# Side-chain swaps in a nanobody against the exodeoxyribonuclease 7 small subunit

The target is the small subunit of exodeoxyribonuclease 7 from Actinomycetes, or possibly one domain of it.

Target: MATDPQPDQEQTDVADLSYEEARQELIELVARLEGGQAGLEESMRLWQRGEALAAHCEAWLDKAEASLGSEGTSEE

Starting nanobody: QLQLVESGGGLVQAGGSLRLSCTASGSGAPLGWFRQGPGKEREFVAYIMLRRGTAYYADSVKGRFTISRDNAKNTLYLQMNSLKSEDTAVYYCAALPYSPGGEPVWGKGTRVTVSS

This is the structural model for those sequences.
Amino acid sequence: MATDPQPDQEQTDVADLSYEEARQELIELVARLEGGQAGLEESMRLWQRGEALAAHCEAWLDKAEASLGSEGTSEE
Amino acid sequence: QLQLVESGGGLVQAGGSLRLSCTASGSGAPLGWFRQGPGKEREFVAYIMLRRGTAYYADSVKGRFTISRDNAKNTLYLQMNSLKSEDTAVYYCAALPYSPGGEPVWGKGTRVTVSS
């Protein structure tokens, strides 16, 4: 069993994260924001990083779709 | 320069509905809603992601509030249903600072009072 310490307060460059790492951090960040425990300044920082994480996740998904070509059947 | 103007606040009975609007005069910066109740710190209410439109909500408003955005009008909306007295607050539209050194941009706020 491996348990990696996840430093959710460290500011790892989003570009260096894998899709799964970015997605997991986004989930945790959103939970903190939605739970209302962060103060105002922290909420703004969480929001800003959350936008970056979401964009990173979406860029990964876009690349996966492009690699598969026009997936899907003969759709409209 | 980015400016935010909120509207749609007012007095409403508990259980009622209001729709707030926030019009941005500027870039397509990420927008969200915060609120400040009497004697409280300003708190997060709702945020909508720019690209896919995924919405996030404070736990206290989930299921009752819906955030949406009209990109053509550069306008953010907050549909508030099933209002409760604890929703009484000044509601603020906010825009993220895009650069790390920037300050968030806030509107002047629109007042919502929920009476029973």

The target site is helical, combining hydrophobic Leu26, Val30, Leu33, Leu40, Met44 and Trp47 with acidic Glu34, Glu51, Glu58 and Asp62. All structures and binding effects here are computed, not measured.

Each step swaps binder residues in the reference, the best design so far, and is judged against it. Numbering is sequential along each chain and follows no antibody scheme.

## Gly32Asp, Tyr47Trp and Arg51Tyr

Binder Gly32 grazes target Trp47, Tyr47 rests against it, and Arg51 forms salt bridges with target Glu58 and Asp62. These swaps greatly weaken predicted binding. No reliable pose emerges, perhaps because positive charge is lost and negative charge added beside an acidic surface.

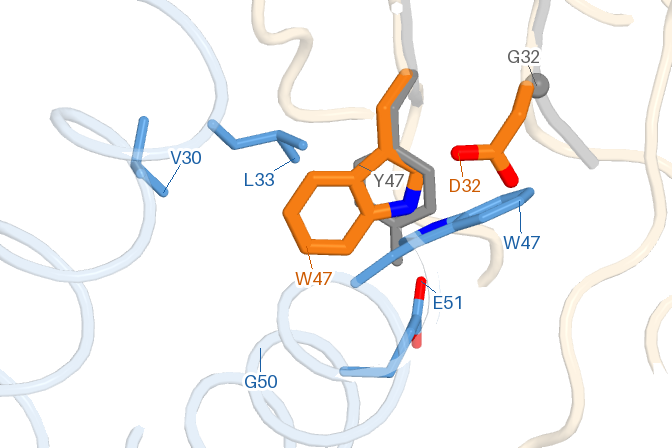
Tyr47Trp and Gly32Asp are overlaid on the earlier pose near target Val30, Leu33 and Trp47, with old side chains gray, new ones orange and target residues blue. Each close-up shows one of several predicted models, with close polar atoms joined by dashes; the text counts only contacts that most of the models share.

## Leu31Tyr, Tyr47Arg and Ala94Met

Binder Tyr47 and Ala94 lie against target Trp47, which Leu31 only brushes. The combination is likely a large setback. The binder cannot be placed confidently; the new side chains may crowd the target's indole ring or bury a charge.

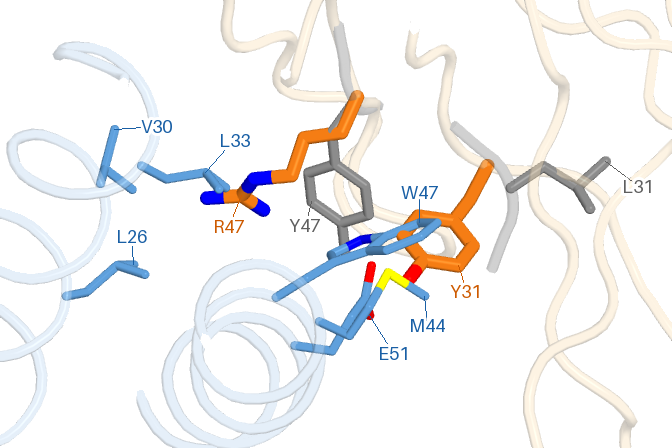
Tyr47Arg and Leu31Tyr are overlaid on the earlier pose near target Leu33, Met44 and Trp47.

## Tyr47Leu, Met49Trp and Leu50Asp

Binder Tyr47 touches target Trp47, Met49 touches target Ala54, and the Leu50 backbone hydrogen-bonds to target Glu51. Carrying these swaps, the binder improves in predicted binding and becomes the reference.

Leu47 keeps the ring contact, while Trp49 spreads across target Leu26, Val30, Leu33, Trp47, Gly50 and Glu51. Asp50 only skims target Glu51, and binder Arg52 loses its salt bridge to target Asp62. Broader hydrophobic burial plausibly outweighs these losses, although no swap is tested alone.

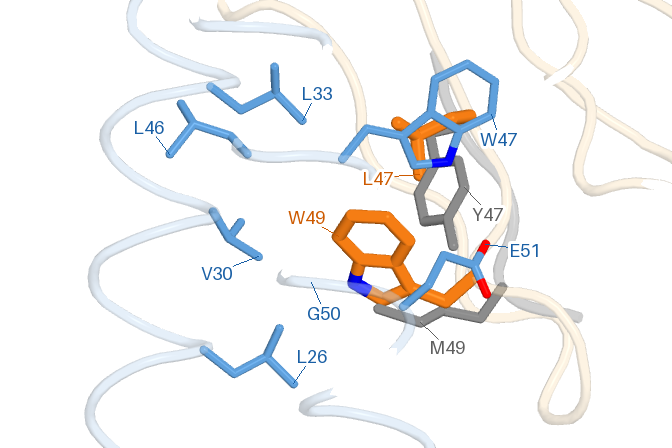
Met49Trp and Tyr47Leu appear with target Leu26, Val30, Leu33 and Trp47.

## Gly28Arg, Leu31Asn and Leu96Pro

Binder Gly28 has no steady contact, Leu31 grazes target Trp47, and Leu96 meets target Trp47 and Gln48. The swaps weaken predicted binding. Asn31 gains a hydrogen bond to target Glu51 and binder Arg52 regains its bridge, but Pro96 leaves target Gln48 and binder Pro30 leaves target Glu51. The lost packing may matter more.

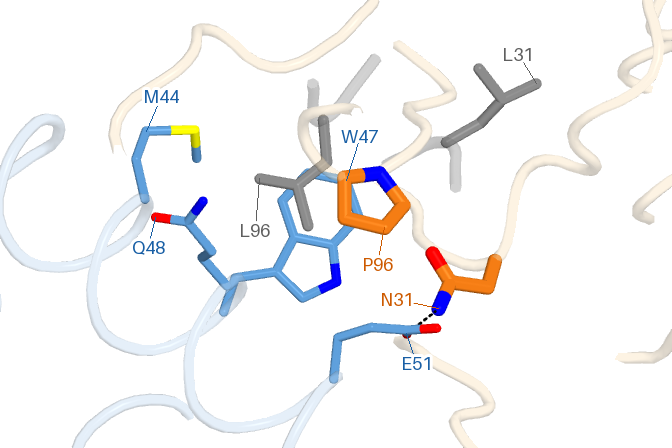
Leu96Pro and Leu31Asn appear with target Trp47, Gln48 and Glu51.

## Trp49Asn, Arg51Lys and Pro104Trp

Binder Trp49 covers the hydrophobic patch around target Leu26, Arg51 pairs with target Glu58, and Pro104 touches target Met44. This set is likely a major setback. No dependable pose remains; because lysine preserves the charge, losing the ring at 49 is a reasonable suspect.

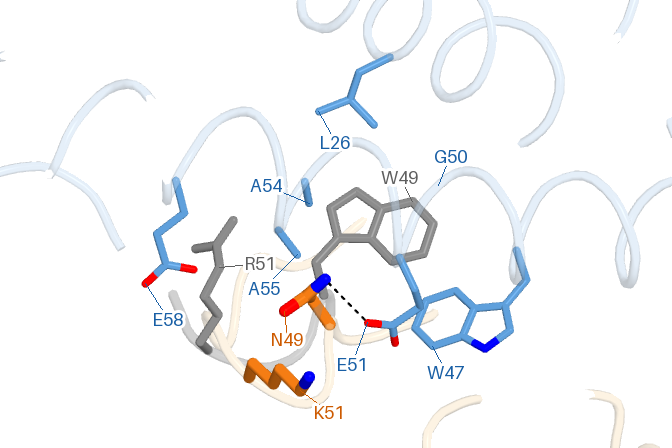
Trp49Asn and Arg51Lys appear with target Leu26, Trp47 and Glu58.

## Pro30Leu, Trp49Phe and Asp50Glu

Binder Pro30 and Trp49 both contact target Trp47 and Glu51, and Asp50 skims the latter. With these swaps, the binder is severely impaired in predicted binding. Its placement is uncertain, so contacts cannot identify the cause.

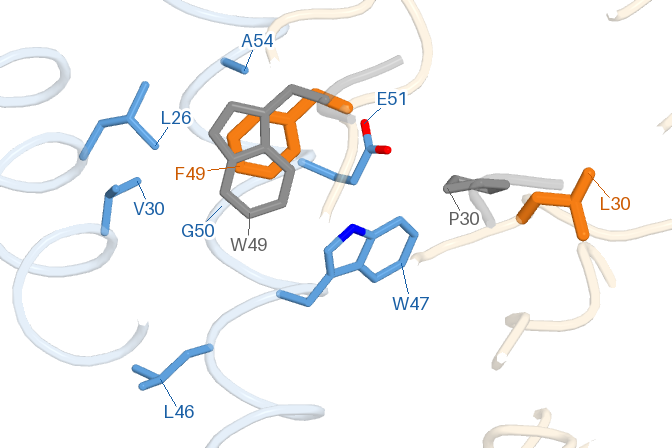
Trp49Phe and Pro30Leu appear with target Leu26, Trp47 and Glu51.

## Leu96Arg and Ser99Gly

Binder Leu96 rests on target Trp47 and Gln48, and Ser99 brushes the latter. The pair sharply weakens predicted binding. No reliable pose results, possibly because arginine suits this packing poorly or glycine loosens the loop.

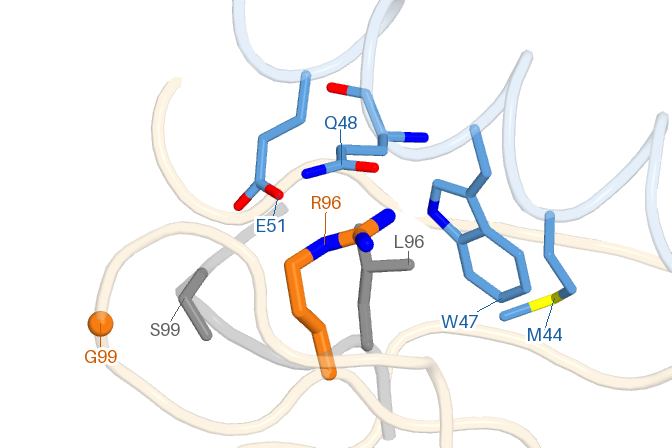
Leu96Arg and Ser99Gly appear with target Trp47 and Gln48.

## Trp49Asp, Arg51Thr and Leu96Val

Binder Trp49 covers the hydrophobic patch, Arg51 bridges to target Glu58, and Leu96 meets target Trp47 and Gln48. These swaps are likely a large setback. The pose is unresolved, plausibly because an acid replaces the aromatic ring while a complementary charge disappears.

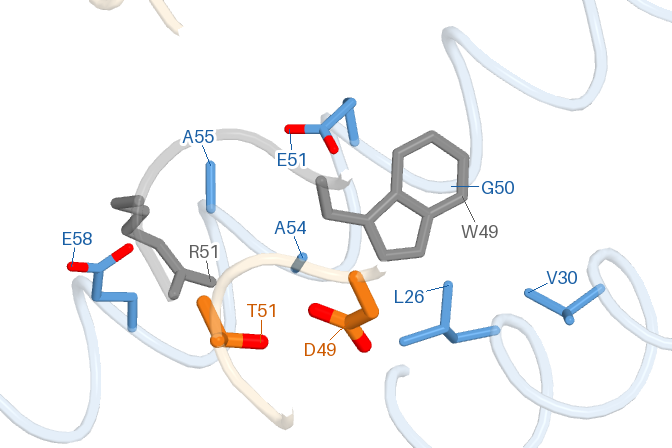
Trp49Asp and Arg51Thr appear with target Leu26, Glu51 and Glu58.

## Leu31Val and Asp50His

Binder Leu31 and Asp50 make only glancing contact with target Trp47 and Glu51, respectively. Carrying both swaps, the binder falls far below the reference in predicted binding. It has no confident placement, which such slight contacts do not explain; loop shape may be involved.

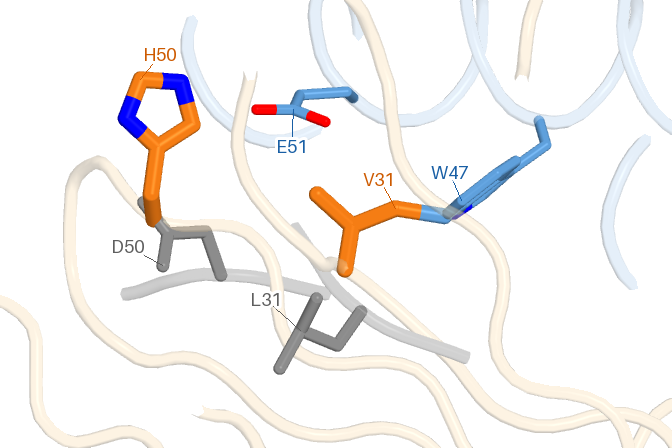
Asp50His and Leu31Val appear with target Trp47 and Glu51.

## Trp49Phe, Leu96Trp and Pro104Phe

Binder Trp49 occupies the hydrophobic patch, Leu96 touches target Trp47 and Gln48, and Pro104 touches target Met44. The swaps leave predicted binding about as it is, and the reference stays.

Phe49 loses target Val30 and Leu33 but gains Ala54. Trp96 adds target Glu51, and Phe104 adds target Trp47 and Gln48. Gains may offset losses, and phenylalanine at 49 appears tolerable in this company.

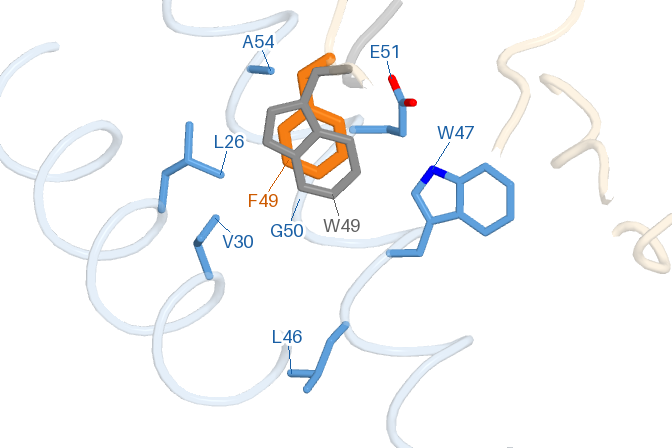
Trp49Phe appears with target Leu26, Trp47 and Ala54.

## Gly32Leu and Arg51Asn

Binder Gly32 grazes target Trp47, while Arg51 pairs with target Glu58. The two swaps are likely a severe setback. No trustworthy pose emerges: asparagine cannot form the salt bridge, and leucine may not fit glycine's space.

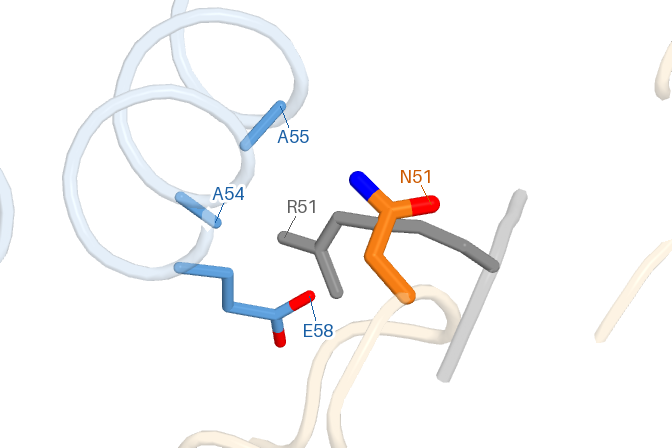
Arg51Asn appears with target Ala54, Ala55 and Glu58.

## Pro30Ser and Arg52Gly

Binder Pro30 lies against target Trp47 and Glu51, and Arg52 against target Glu58. With this pair, the binder improves in predicted binding and becomes the reference. Ser30 keeps the ring contact and hydrogen-bonds to target Glu51, while Gly52 hardly reaches target Glu58. Either the new bond or greater backbone freedom could account for the gain.

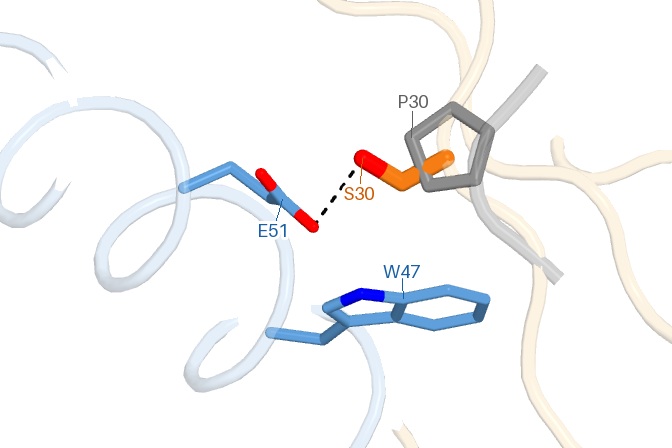
Pro30Ser appears with target Trp47 and Glu51.

## Leu96Glu and Pro97His

Binder Leu96 contacts target Trp47 and Gln48; Pro97 has no lasting contact. The swaps weaken predicted binding. Glu96 retains both partners and hydrogen-bonds to target Gln48, but a backbone bond from binder Asp50 to target Glu51 is lost. Another acid near this acidic face may be costly.

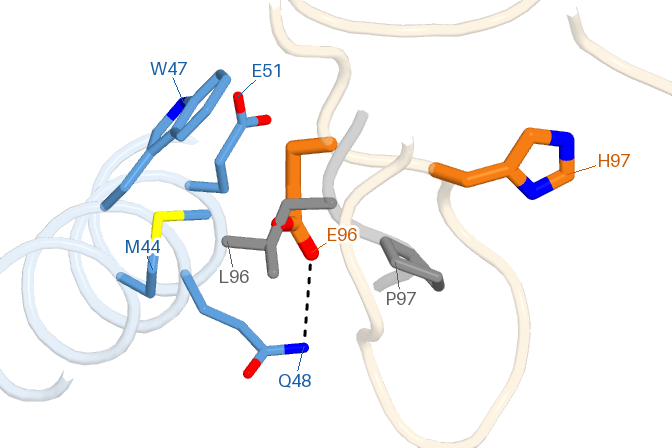
Leu96Glu and Pro97His appear with target Trp47, Gln48 and Glu51.

## Leu31Gly, Leu47Tyr and Trp49Ile

Binder Leu31 brushes target Trp47, Leu47 rests on it, and Trp49 now spans target Leu26, Trp47, Gly50, Glu51 and Ala54. This set is likely a large setback. Tyr47 adds target Leu33, but Ile49 reaches only target Glu51 and Ala54, suggesting that the patch is underfilled.

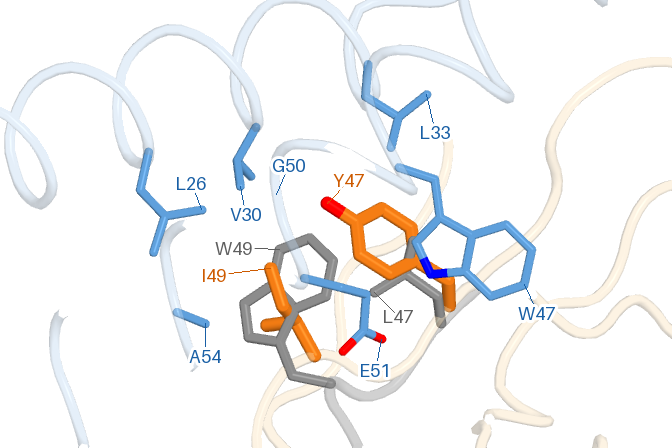
Trp49Ile and Leu47Tyr appear with target Leu26, Leu33, Trp47 and Ala54.

## Gly52Pro, Ser99Asp and Pro104Val

Binder Gly52 skims target Glu58, Ser99 now lacks steady contact, and Pro104 meets target Met44. Carrying these swaps, the binder is impaired in predicted binding. Val104 keeps the same partner, and the contacts explain little; a stiffer loop or the added acid may be responsible.

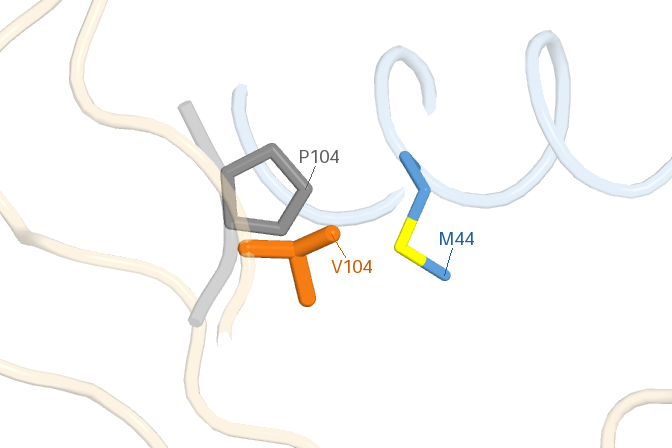
Pro104Val appears with target Met44.

## Tyr56Pro, Ala95Met and Pro104Val

Binder Tyr56 lies on target Val30 and Glu34, Ala95 grazes target Trp47, and Pro104 meets target Met44. The swaps strengthen predicted binding, giving a new reference.

Pro56 and Met95 keep the earlier partners, and Val104 adds target Trp47. Binder Ser30 moves its hydrogen bond from target Glu51 to Trp47, binder Leu96 gains target Glu51, and binder Phe34 loses target Met44. A closer fit around the target's ring may help, but Pro104Val also occurs in the preceding setback and cannot take sole credit.

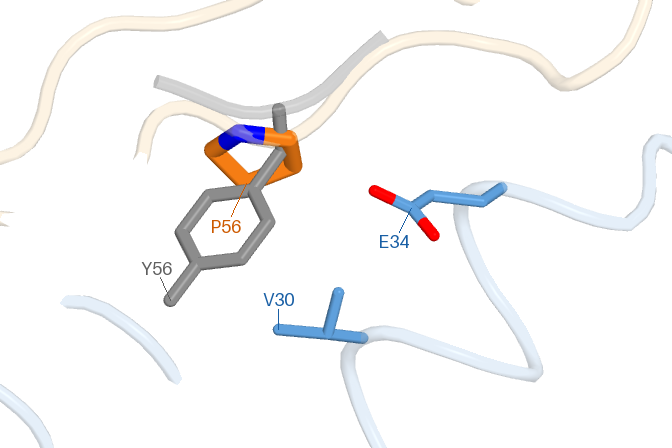
Tyr56Pro appears with target Val30 and Glu34.

## Leu47Val and Pro56Val

Binder Leu47 touches target Trp47, and Pro56 touches target Val30 and Glu34. The pair is likely a major setback. Both valines retain those partners, yet backbone hydrogen bonds disappear from binder Tyr57 to target Glu34 and from binder Gly102 to target Gln48. The beta-branched side chains may shift how the binder sits.

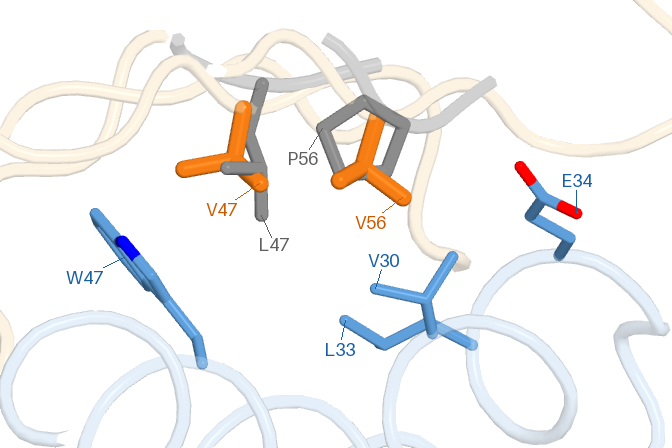
Pro56Val and Leu47Val appear with target Val30, Glu34 and Trp47.

## The resulting design

The best design carries Pro30Ser, Tyr47Leu, Met49Trp, Leu50Asp, Arg52Gly, Tyr56Pro, Ala95Met and Pro104Val. Its interface is confidently modelled, and its predicted binding is far better than at the start.

Final nanobody: QLQLVESGGGLVQAGGSLRLSCTASGSGASLGWFRQGPGKEREFVALIWDRGGTAPYADSVKGRFTISRDNAKNTLYLQMNSLKSEDTAVYYCAMLPYSPGGEVVWGKGTRVTVSS

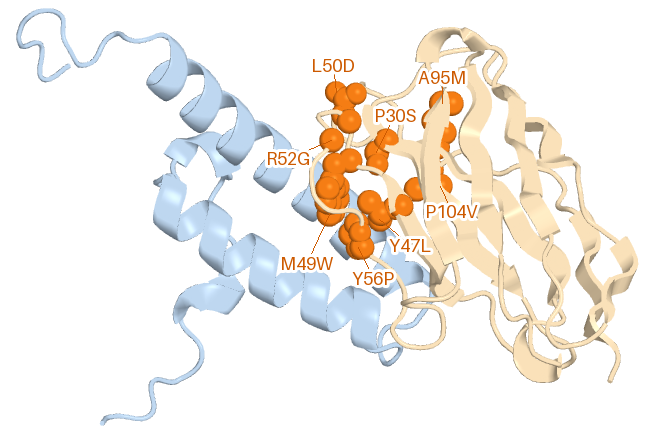
The final complex shows the target in pale blue, the binder in pale orange and the changed side chains as orange spheres.

## What the target wants

The predictions favor a mostly nonpolar collar around target Trp47, built from binder Phe34, Leu47, Ala94, Leu96 and Val104, with Ser30 supplying a hydrogen bond. They favor an aromatic at binder position 49, over target Leu26 and Gly50, and arginine at 51, facing target Glu58 and Asp62. Glycine at binder 52 and proline at 56 accompany gains.

At the edges, binder Trp106 covers target Leu40 and Met44, while binder Lys62 and the backbones of Tyr57 and Asp59 engage target Glu34; these positions remain untested.

Because swaps come in groups, individual blame is tentative. Within the binder, the predictions disfavor small or polar residues at 49, charge at 47 or 96, and replacing Arg51. They also favor keeping Leu31 and Gly32, since every variant changing either fares worse despite their slight contact with the target.